Biochemist: How does a nanobody grip a site where exposed hydrophobic side chains lie among charged ones, across both strands and helices? Our target is a KEOPS complex Pcc1-like subunit from Thermoprotei.

Target: MSYKALITLELDSGEEAKTVYEAILPEARNMPSERTRAFIIRDGKEIRLTVEADTSSSLRAALNSYLSWLSSIVKTVKYVREVETYGRKNTS

Starting nanobody: EVQLVESGGGLVQPGGSLRLSCAASGRTNSDGIFGWFRQAPGQEREFVALIFSTDDLTDYSDSAKGRFTISRDNAKNTVYLQMNSLKPEDTGVYFCAATLYFGFNFDYWGQGTQVTVSS

Here is the predicted structure of the unmutated complex.
């Protein structure tokens, strides 16, 4: 009955992955989860999203939503880290 | 109220094996997603293994792959972690975790069981 997907995201470092993971956790309970179960875990510099749904339509909808959300978080974290690095180098 | 209780930890020599159990009690849905995590002193809790509800789909950390096997017995409402070829770096407290309804998080955690791998 279940449709499942495992998505692995490899980040530049374990620190970046931890930052992304910790940014995700406060938002996790607010994620759309109709007819789906989802997990996000970190292993080193990898973040792994696992999704289980009862239909292929539900899986596709969930993946579209979760990946869009995850992509936004990753982009935000990368931007913040670039700003911090740039600030430390005194904007030169 | 769901409670997760780990057991089966202990002291073992390098190369040895242990089987951890996670018993779920209370109003549990055996159709949940279960995982094993571990934490060594002074380190962050890290992912070890994950099992989905009905199809035995599993995922493992790189350090566990090939050595550890997660499984479940739905009749006993119990999840297992078979650990083979144990190494000193596997030492730590092993936690069972679960999400038992629709969501995006582990909602339930056990108290942990100690695994010590030393000669």
């Amino acid at each position: 009955m279940s449709y499942k997907a495992l998505i692995t995201l490899e980040l530049d470092s374990g620190e970046e992955a931890k930052t992304v993971y910790e940014a995700i956790l406060p938002e996790a309970r607010n994620m759309p989860s109709e007819r789906t179960r989802a997990f996000i875990i970190r292993d080193g510099k990898e973040i792994r999203l696992t999704v289980e749904a009862d239909t292929s339509s539900s899986l596709r909808a969930a993946l579209n939503s979760y990946l869009s959300w995850l992509s936004s978080i990753v982009k935000t974290v990368k931007y913040v880290r670039e700003v911090e690095t740039y600030g430390r180098k005194n904007t030169s | 109220e769901v409670q997760l209780v780990e057991s089966g930890g202990g002291l073992v020599q390098p190369g040895g094996s242990l089987r951890l159990s996670c018993a779920a009690s209370g109003r549990t849905n055996s159709d949940g997603i279960f995982g094993w995590f571990r934490q060594a002193p002074g380190q962050e809790r890290e992912f070890v293994a994950l099992i989905f509800s009905t199809d035995d789909l599993t995922d493992y950390s790189d350090s566990a792959k090939g050595r550890f096997t997660i499984s479940r017995d739905n009749a006993k409402n119990t999840v297992y972690l078979q650990m083979n070829s144990l190494k000193p770096e596997d030492t730590g407290v092993y936690f069972c975790a679960a999400t038992l309804y629709f969501g995006f998080n582990f909602d339930y955690w056990g108290q942990g069981t100690q695994v010590t791998v030393s000669s």

Numbering runs sequentially along each chain, without an antibody scheme.

Structural biologist: It has to cover the greasy patches without stranding the charges. Every structure and binding outcome here is computed, not measured. Edits are always to the binder, and each design is compared with the reference, the best so far.

Biochemist: Does F to R at position 102, in CDR3, give better affinity than the start?

Structural biologist: No, predicted affinity is about equal. F102 packs against the target's R35, T36 and R37, whereas arginine hydrogen-bonds to the backbone of its S33. The trade looks even, and the start remains the reference.

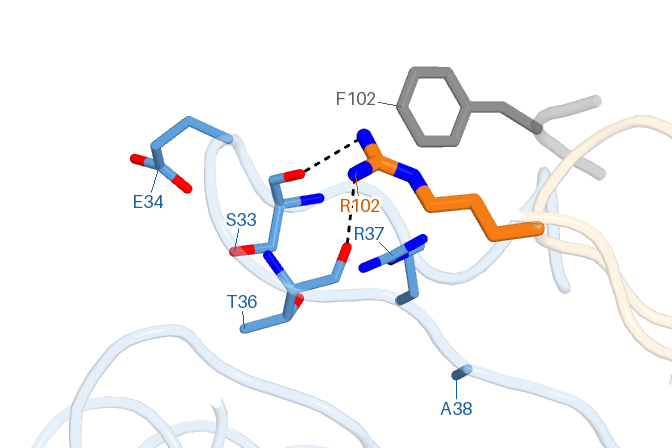
F to R at position 102 near target S33, T36 and R37, with the old binder overlaid on the new pose, the old side chain gray, the new orange and target residues blue. These views use one predicted model apiece and draw its polar contacts as dashes; some don't hold up in repeat predictions, and the text doesn't count them.

Biochemist: What is the impact of F to G at position 52, in CDR2, with F to I at 102?

Structural biologist: Negative, by prediction. No reliable pose emerges. Glycine removes the ring lying against the target's K4, T50 and E52, a plausible cost, though isoleucine may contribute.

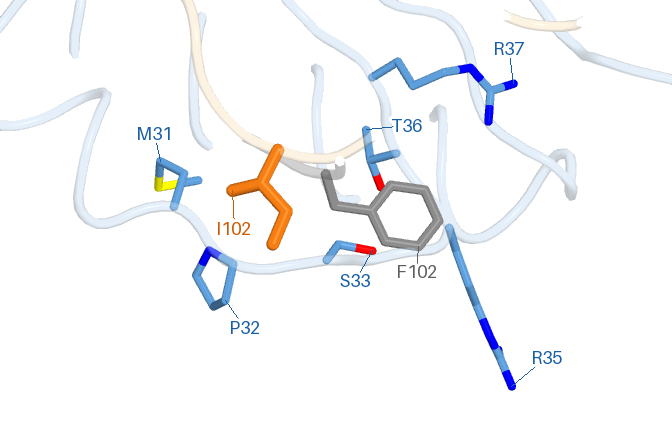
F to I at position 102, with target R35, T36 and R37.

Biochemist: Do D to E at position 31, in CDR1, and F to L at 52 impair binding?

Structural biologist: Yes, predicted binding is impaired, and the pose is uncertain. Glutamate lengthens the side chain that forms a salt bridge with target R37, and leucine replaces a flat ring with a branched group. Either could matter.

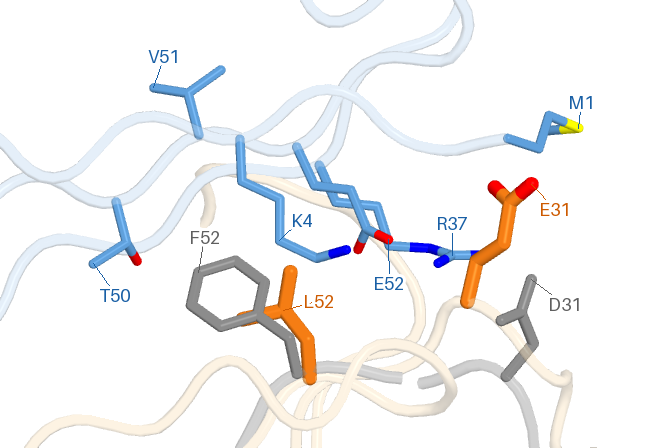
F to L at position 52 and D to E at 31, overlaid on the earlier pose, with target K4, R37, T50 and E52.

Biochemist: After F to W at position 52 and F to R at 102, how well does it bind?

Structural biologist: Probably better, the prediction says. Tryptophan keeps the old ring's contacts and also reaches target F39. R102 packs against target R37 and hydrogen-bonds to the backbone of T36. Since arginine alone changes little, I infer that the broader ring supplies the gain. Both edits enter the reference.

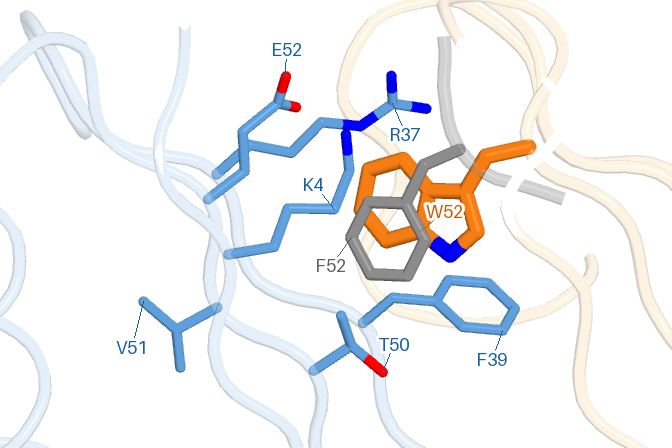
F to W at position 52, with target K4, F39, T50 and E52.

Biochemist: Do I to D at position 33, in CDR1, and N to F at 105, in CDR3, weaken or strengthen the grip?

Structural biologist: They weaken it greatly in the prediction, leaving no dependable pose. In the reference, I33 touches target F39 and N105 touches target L25. A carboxylate beside a hydrophobic ring may be costly, as may extra bulk by the helix.

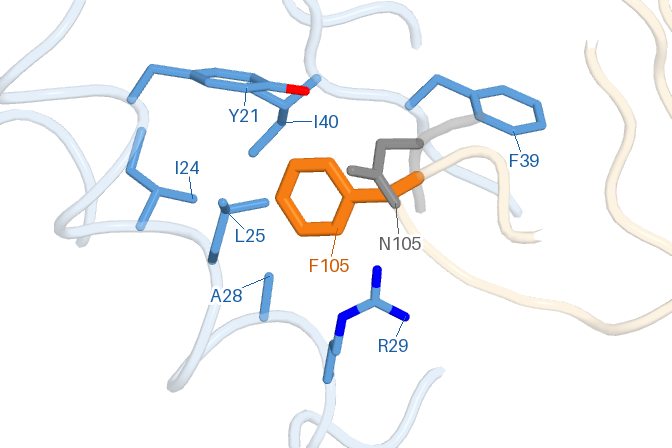
N to F at position 105, with target Y21, L25 and R29.

Biochemist: Does G to L at position 32, in CDR1, improve affinity?

Structural biologist: No, computed affinity is poorer. Neither residue touches the target consistently, so direct contacts don't explain it. The loop may need glycine's backbone freedom.

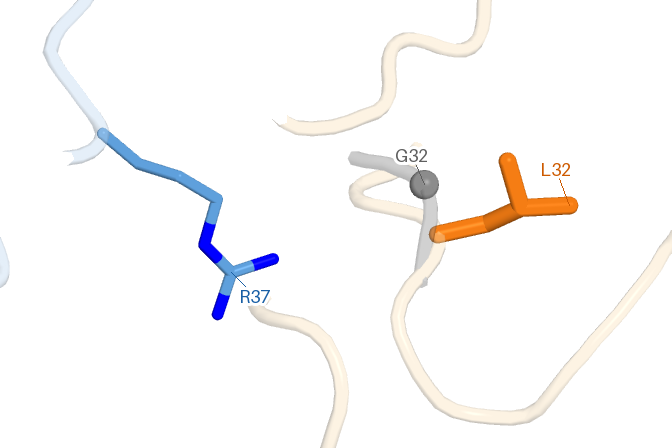
G to L at position 32, with target R37.

Biochemist: How would you describe the impact of L to R at position 50, in CDR2, and F to Y at 104, in CDR3?

Structural biologist: Strongly negative, by prediction, with no credible pose. L50 rests on target F39, and F104 sits among the target's I24, L25, A28, A38, I40 and L49. Both edits put polar groups into nonpolar surroundings, so either could be responsible.

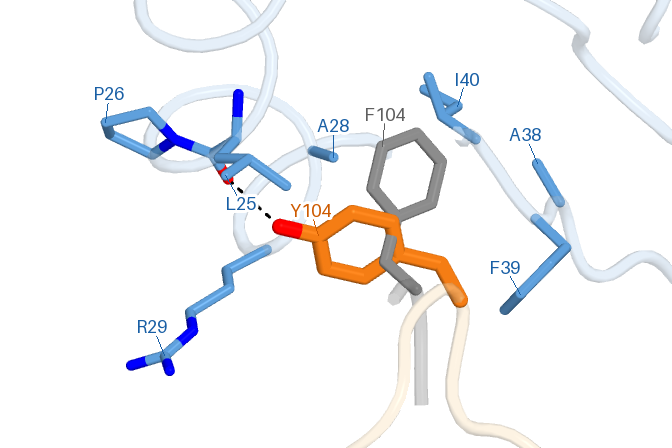
F to Y at position 104, with target L25, A28, A38 and I40.

Biochemist: Do W to F at position 52 and D to G at 56, both in CDR2, impair binding?

Structural biologist: Yes, modelled binding suffers. The smaller ring keeps target T50 but loses K4, F39 and E52. Position 56 has no stable contact either way, so I suspect the ring, though glycine could loosen the loop.

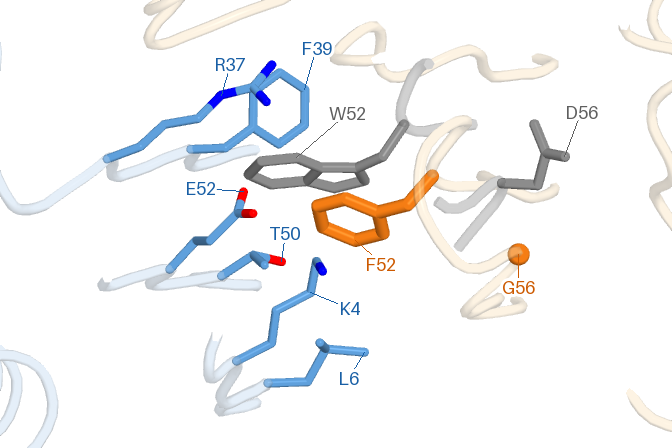
W to F at position 52 and D to G at 56, with target K4, F39, T50 and E52.

Biochemist: After F to V at position 104, how well does it bind?

Structural biologist: It is expected to bind better. Valine gives up much of the ring's packing, lies against the target's A28 and R29, and keeps the backbone hydrogen bond to its I40. Perhaps a smaller side chain lets the loop settle more easily against the strand edge. This becomes the reference.

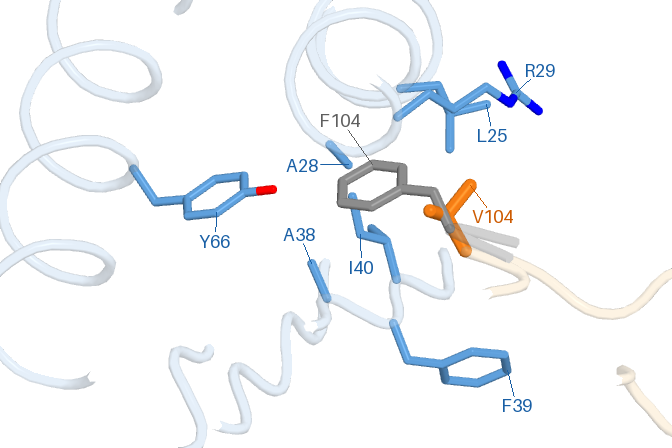
F to V at position 104, with target A28, R29 and I40.

Biochemist: Do L to F at position 57, in CDR2, and V to S at 104 weaken or strengthen the grip?

Structural biologist: Neither, the predicted grip is essentially unchanged. Phenylalanine meets target K4 as leucine does. Serine keeps valine's contacts and adds hydrogen bonds to the backbone of target A28 and A38, suggesting that a small polar residue also fits. The reference stands.

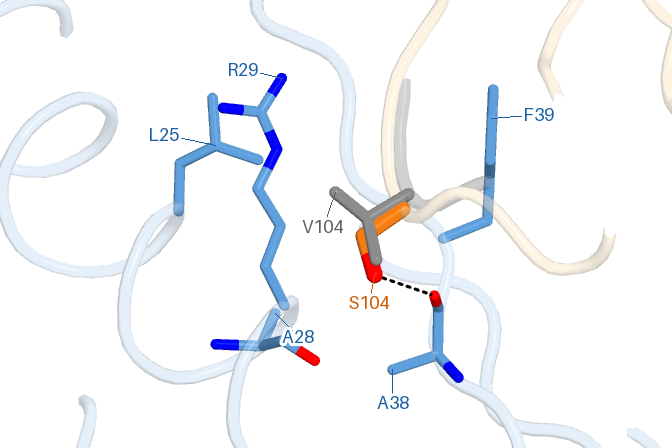
V to S at position 104, with target A28, R29 and A38.

Biochemist: Do G to N at position 103 and F to A at 106, both in CDR3, give better affinity?

Structural biologist: No, predicted affinity is far poorer. G103 only grazes the target, while N103 makes a backbone hydrogen bond with its A38. But where F106 covers target F39 and I41, alanine reaches only F39. That lost cover may outweigh the bond, though the edits aren't separated.

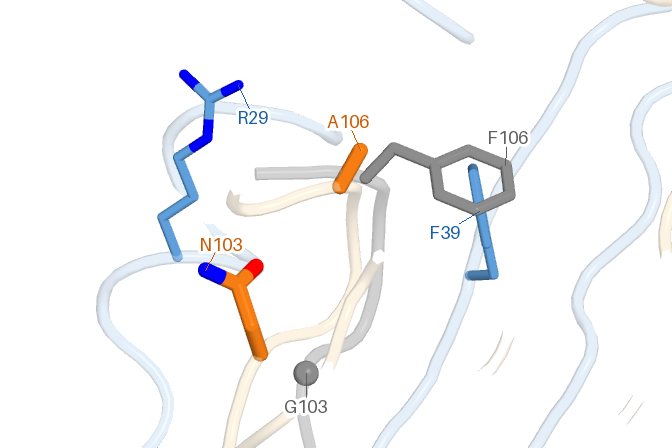
G to N at position 103 and F to A at 106, with the old binder overlaid on the new pose, near target R29 and F39.

Biochemist: What is the impact of L to W at position 57 and Y to G at 101, in CDR3?

Structural biologist: Positive, most likely, going by the model. Tryptophan extends the packing from target K4 to T50. Y101 has no lasting contact, whereas the backbone of G101 hydrogen-bonds to target R37. Broader cover or a freer loop could explain it, and both edits join the reference.

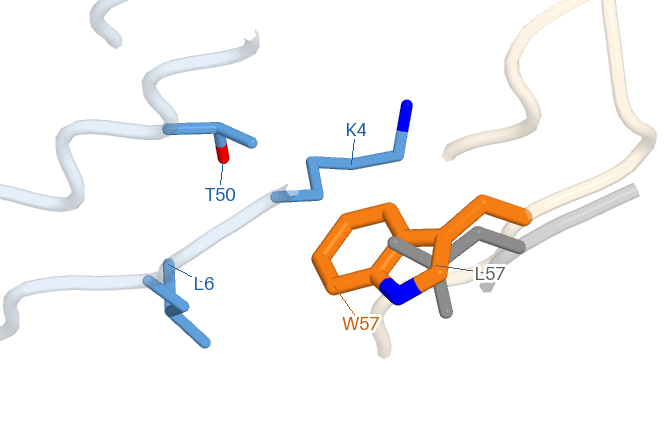
L to W at position 57, with target K4, L6 and T50.

Biochemist: Does F to I at position 106 impair binding?

Structural biologist: Yes, severely, by prediction. Isoleucine keeps target F39 but loses I41, as alanine does, and the binder's framework F47 loses target D43. Hydrophobicity alone seems insufficient without the ring's reach.

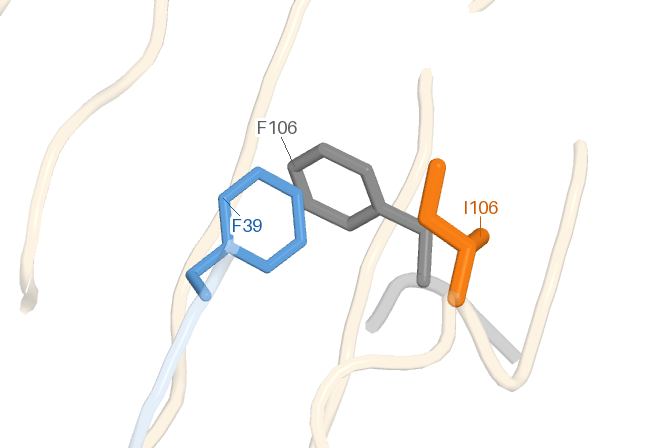
F to I at position 106, with the old binder overlaid on the new pose, near target F39.

Biochemist: After W to R at position 57 and R to F at 102, how well does it bind?

Structural biologist: The model suggests about as well as before. R57 loses target T50 and sits near the like-charged K4, but forms a salt bridge with E52. F102 packs against target M1 and R37 without arginine's charge repulsion. These effects may cancel, and the reference stays.

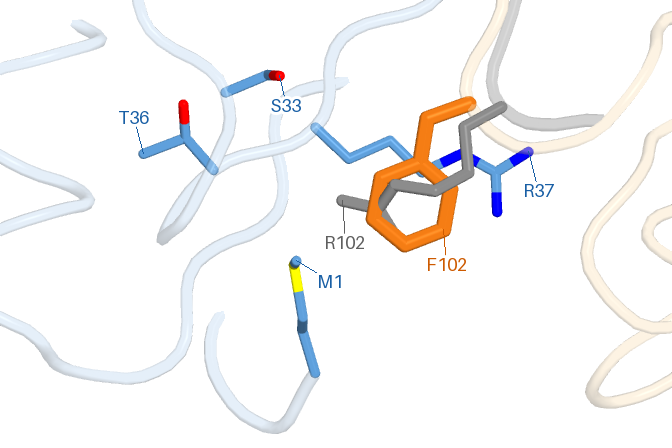
R to F at position 102, with target M1, T36 and R37.

Biochemist: Does N to Y at position 105 weaken or strengthen the grip?

Structural biologist: It is predicted to weaken it. Tyrosine keeps target L25 and adds packing and a hydrogen bond with R29, so the contacts don't account for the loss.

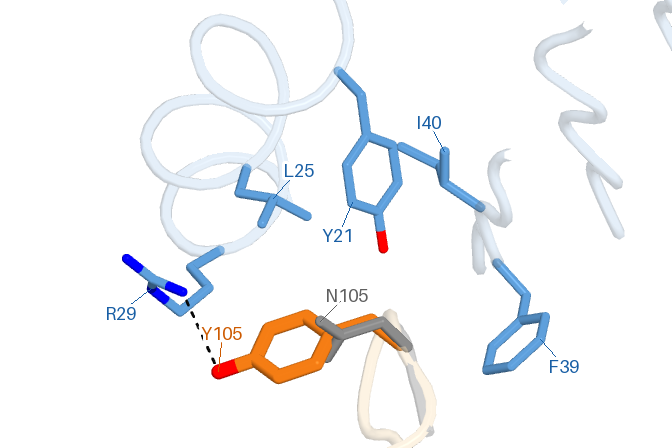
N to Y at position 105, with target L25 and R29.

Biochemist: Do D to S at position 55, in CDR2, and G to A at 103 improve affinity?

Structural biologist: No, expected affinity is poorer. Serine escapes repulsion from target E52 but reduces the salt bridge with K4 to a hydrogen bond. Alanine, like glycine, just brushes target R37 through F39, yet may stiffen the loop. Either could cost binding.

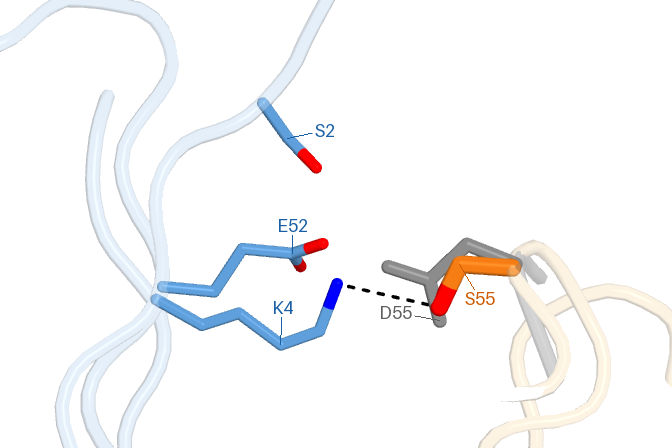
D to S at position 55, with target S2, K4 and E52.

Biochemist: What is the impact of D to I at position 31 and G to R at 101?

Structural biologist: Negligible, by prediction. Position 31 loses its backbone hydrogen bond to target R37, while position 101 keeps its own and the binder's G103 gains one. Backbone bonds can evidently survive a side-chain swap. The reference is unchanged.

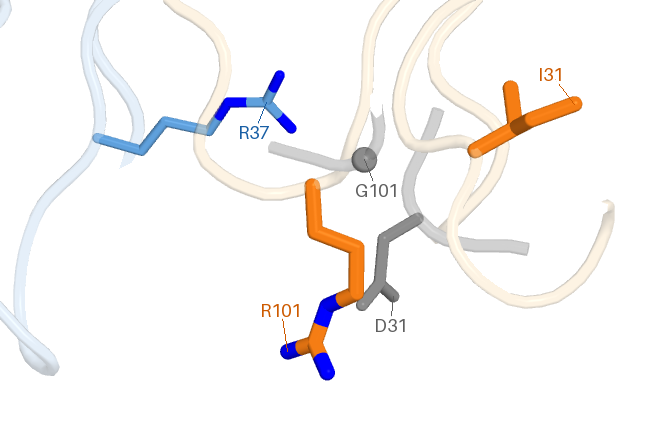
G to R at position 101 and D to I at 31, with target R37.

Biochemist: Does T to R at position 99, in CDR3, impair binding?

Structural biologist: Yes, computed binding is impaired. Arginine touches target F39 as threonine does, but brings positive charge near target R37. Repulsion or crowding may be the cause.

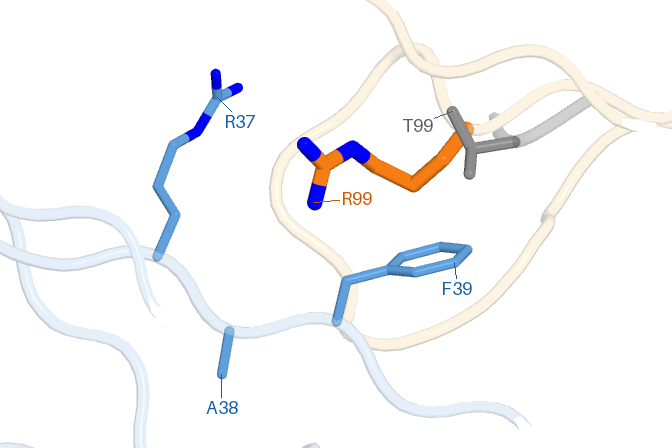
T to R at position 99, with target R37, A38 and F39.

Biochemist: After T to I at position 99, how well does it bind?

Structural biologist: Much less well, the model says. Isoleucine still meets target F39, while the binder's F47 loses target D43. Since an uncharged replacement also loses, charge cannot be the whole story. I infer that this spot favors threonine's compact shape or its hydroxyl.

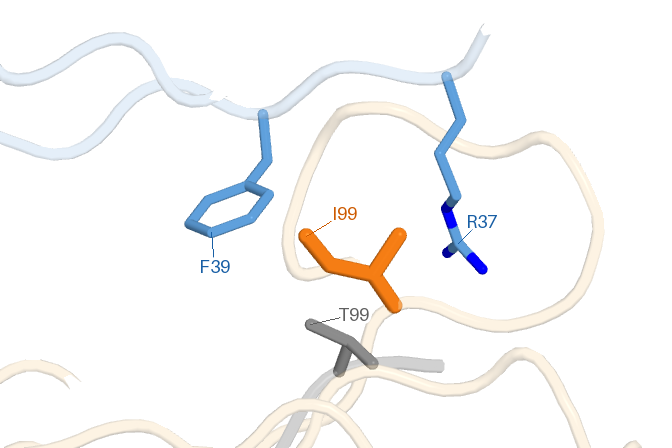
T to I at position 99, with target R37 and F39.

Biochemist: Which design is best overall?

Structural biologist: The one carrying W52, W57, G101, R102 and V104. It is predicted to bind far better than the start, with a confidently modelled interface.

Final nanobody: EVQLVESGGGLVQPGGSLRLSCAASGRTNSDGIFGWFRQAPGQEREFVALIWSTDDWTDYSDSAKGRFTISRDNAKNTVYLQMNSLKPEDTGVYFCAATLGRGVNFDYWGQGTQVTVSS

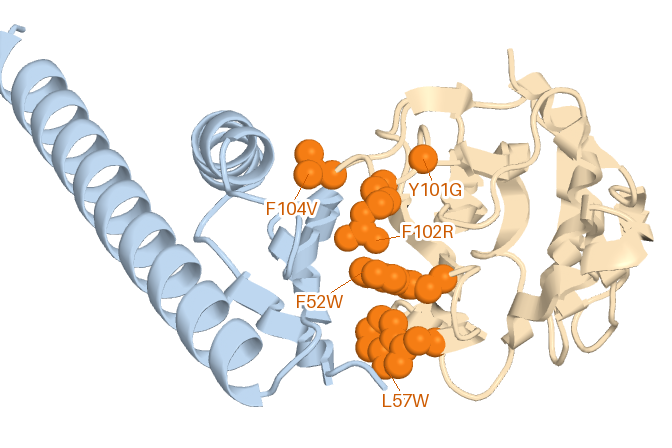
The final complex, with the target pale blue, the binder pale orange and side chains that differ from the start as orange spheres.

Biochemist: What does this target want from a binder?

Structural biologist: The predictions favor close cover of the target's F39 and I41, supplied by the binder's I33, L50, T99, F47 and especially the ring of F106. They favor tryptophan at binder position 52, over the target's K4, F39, T50 and E52, and a small residue at 104, whose backbone pairs with target I40. At the edges, binder D55 and D59 complement target K4 and R48. Binder positions 57, 101 and 102 appear more tolerant.

They argue against shrinking the rings at binder positions 52 and 106, or adding bulk at 32, 99 and 105. More tentatively, since those edits come in pairs, they disfavor replacing G103 or placing charges at 33 and 50, against the target's F39.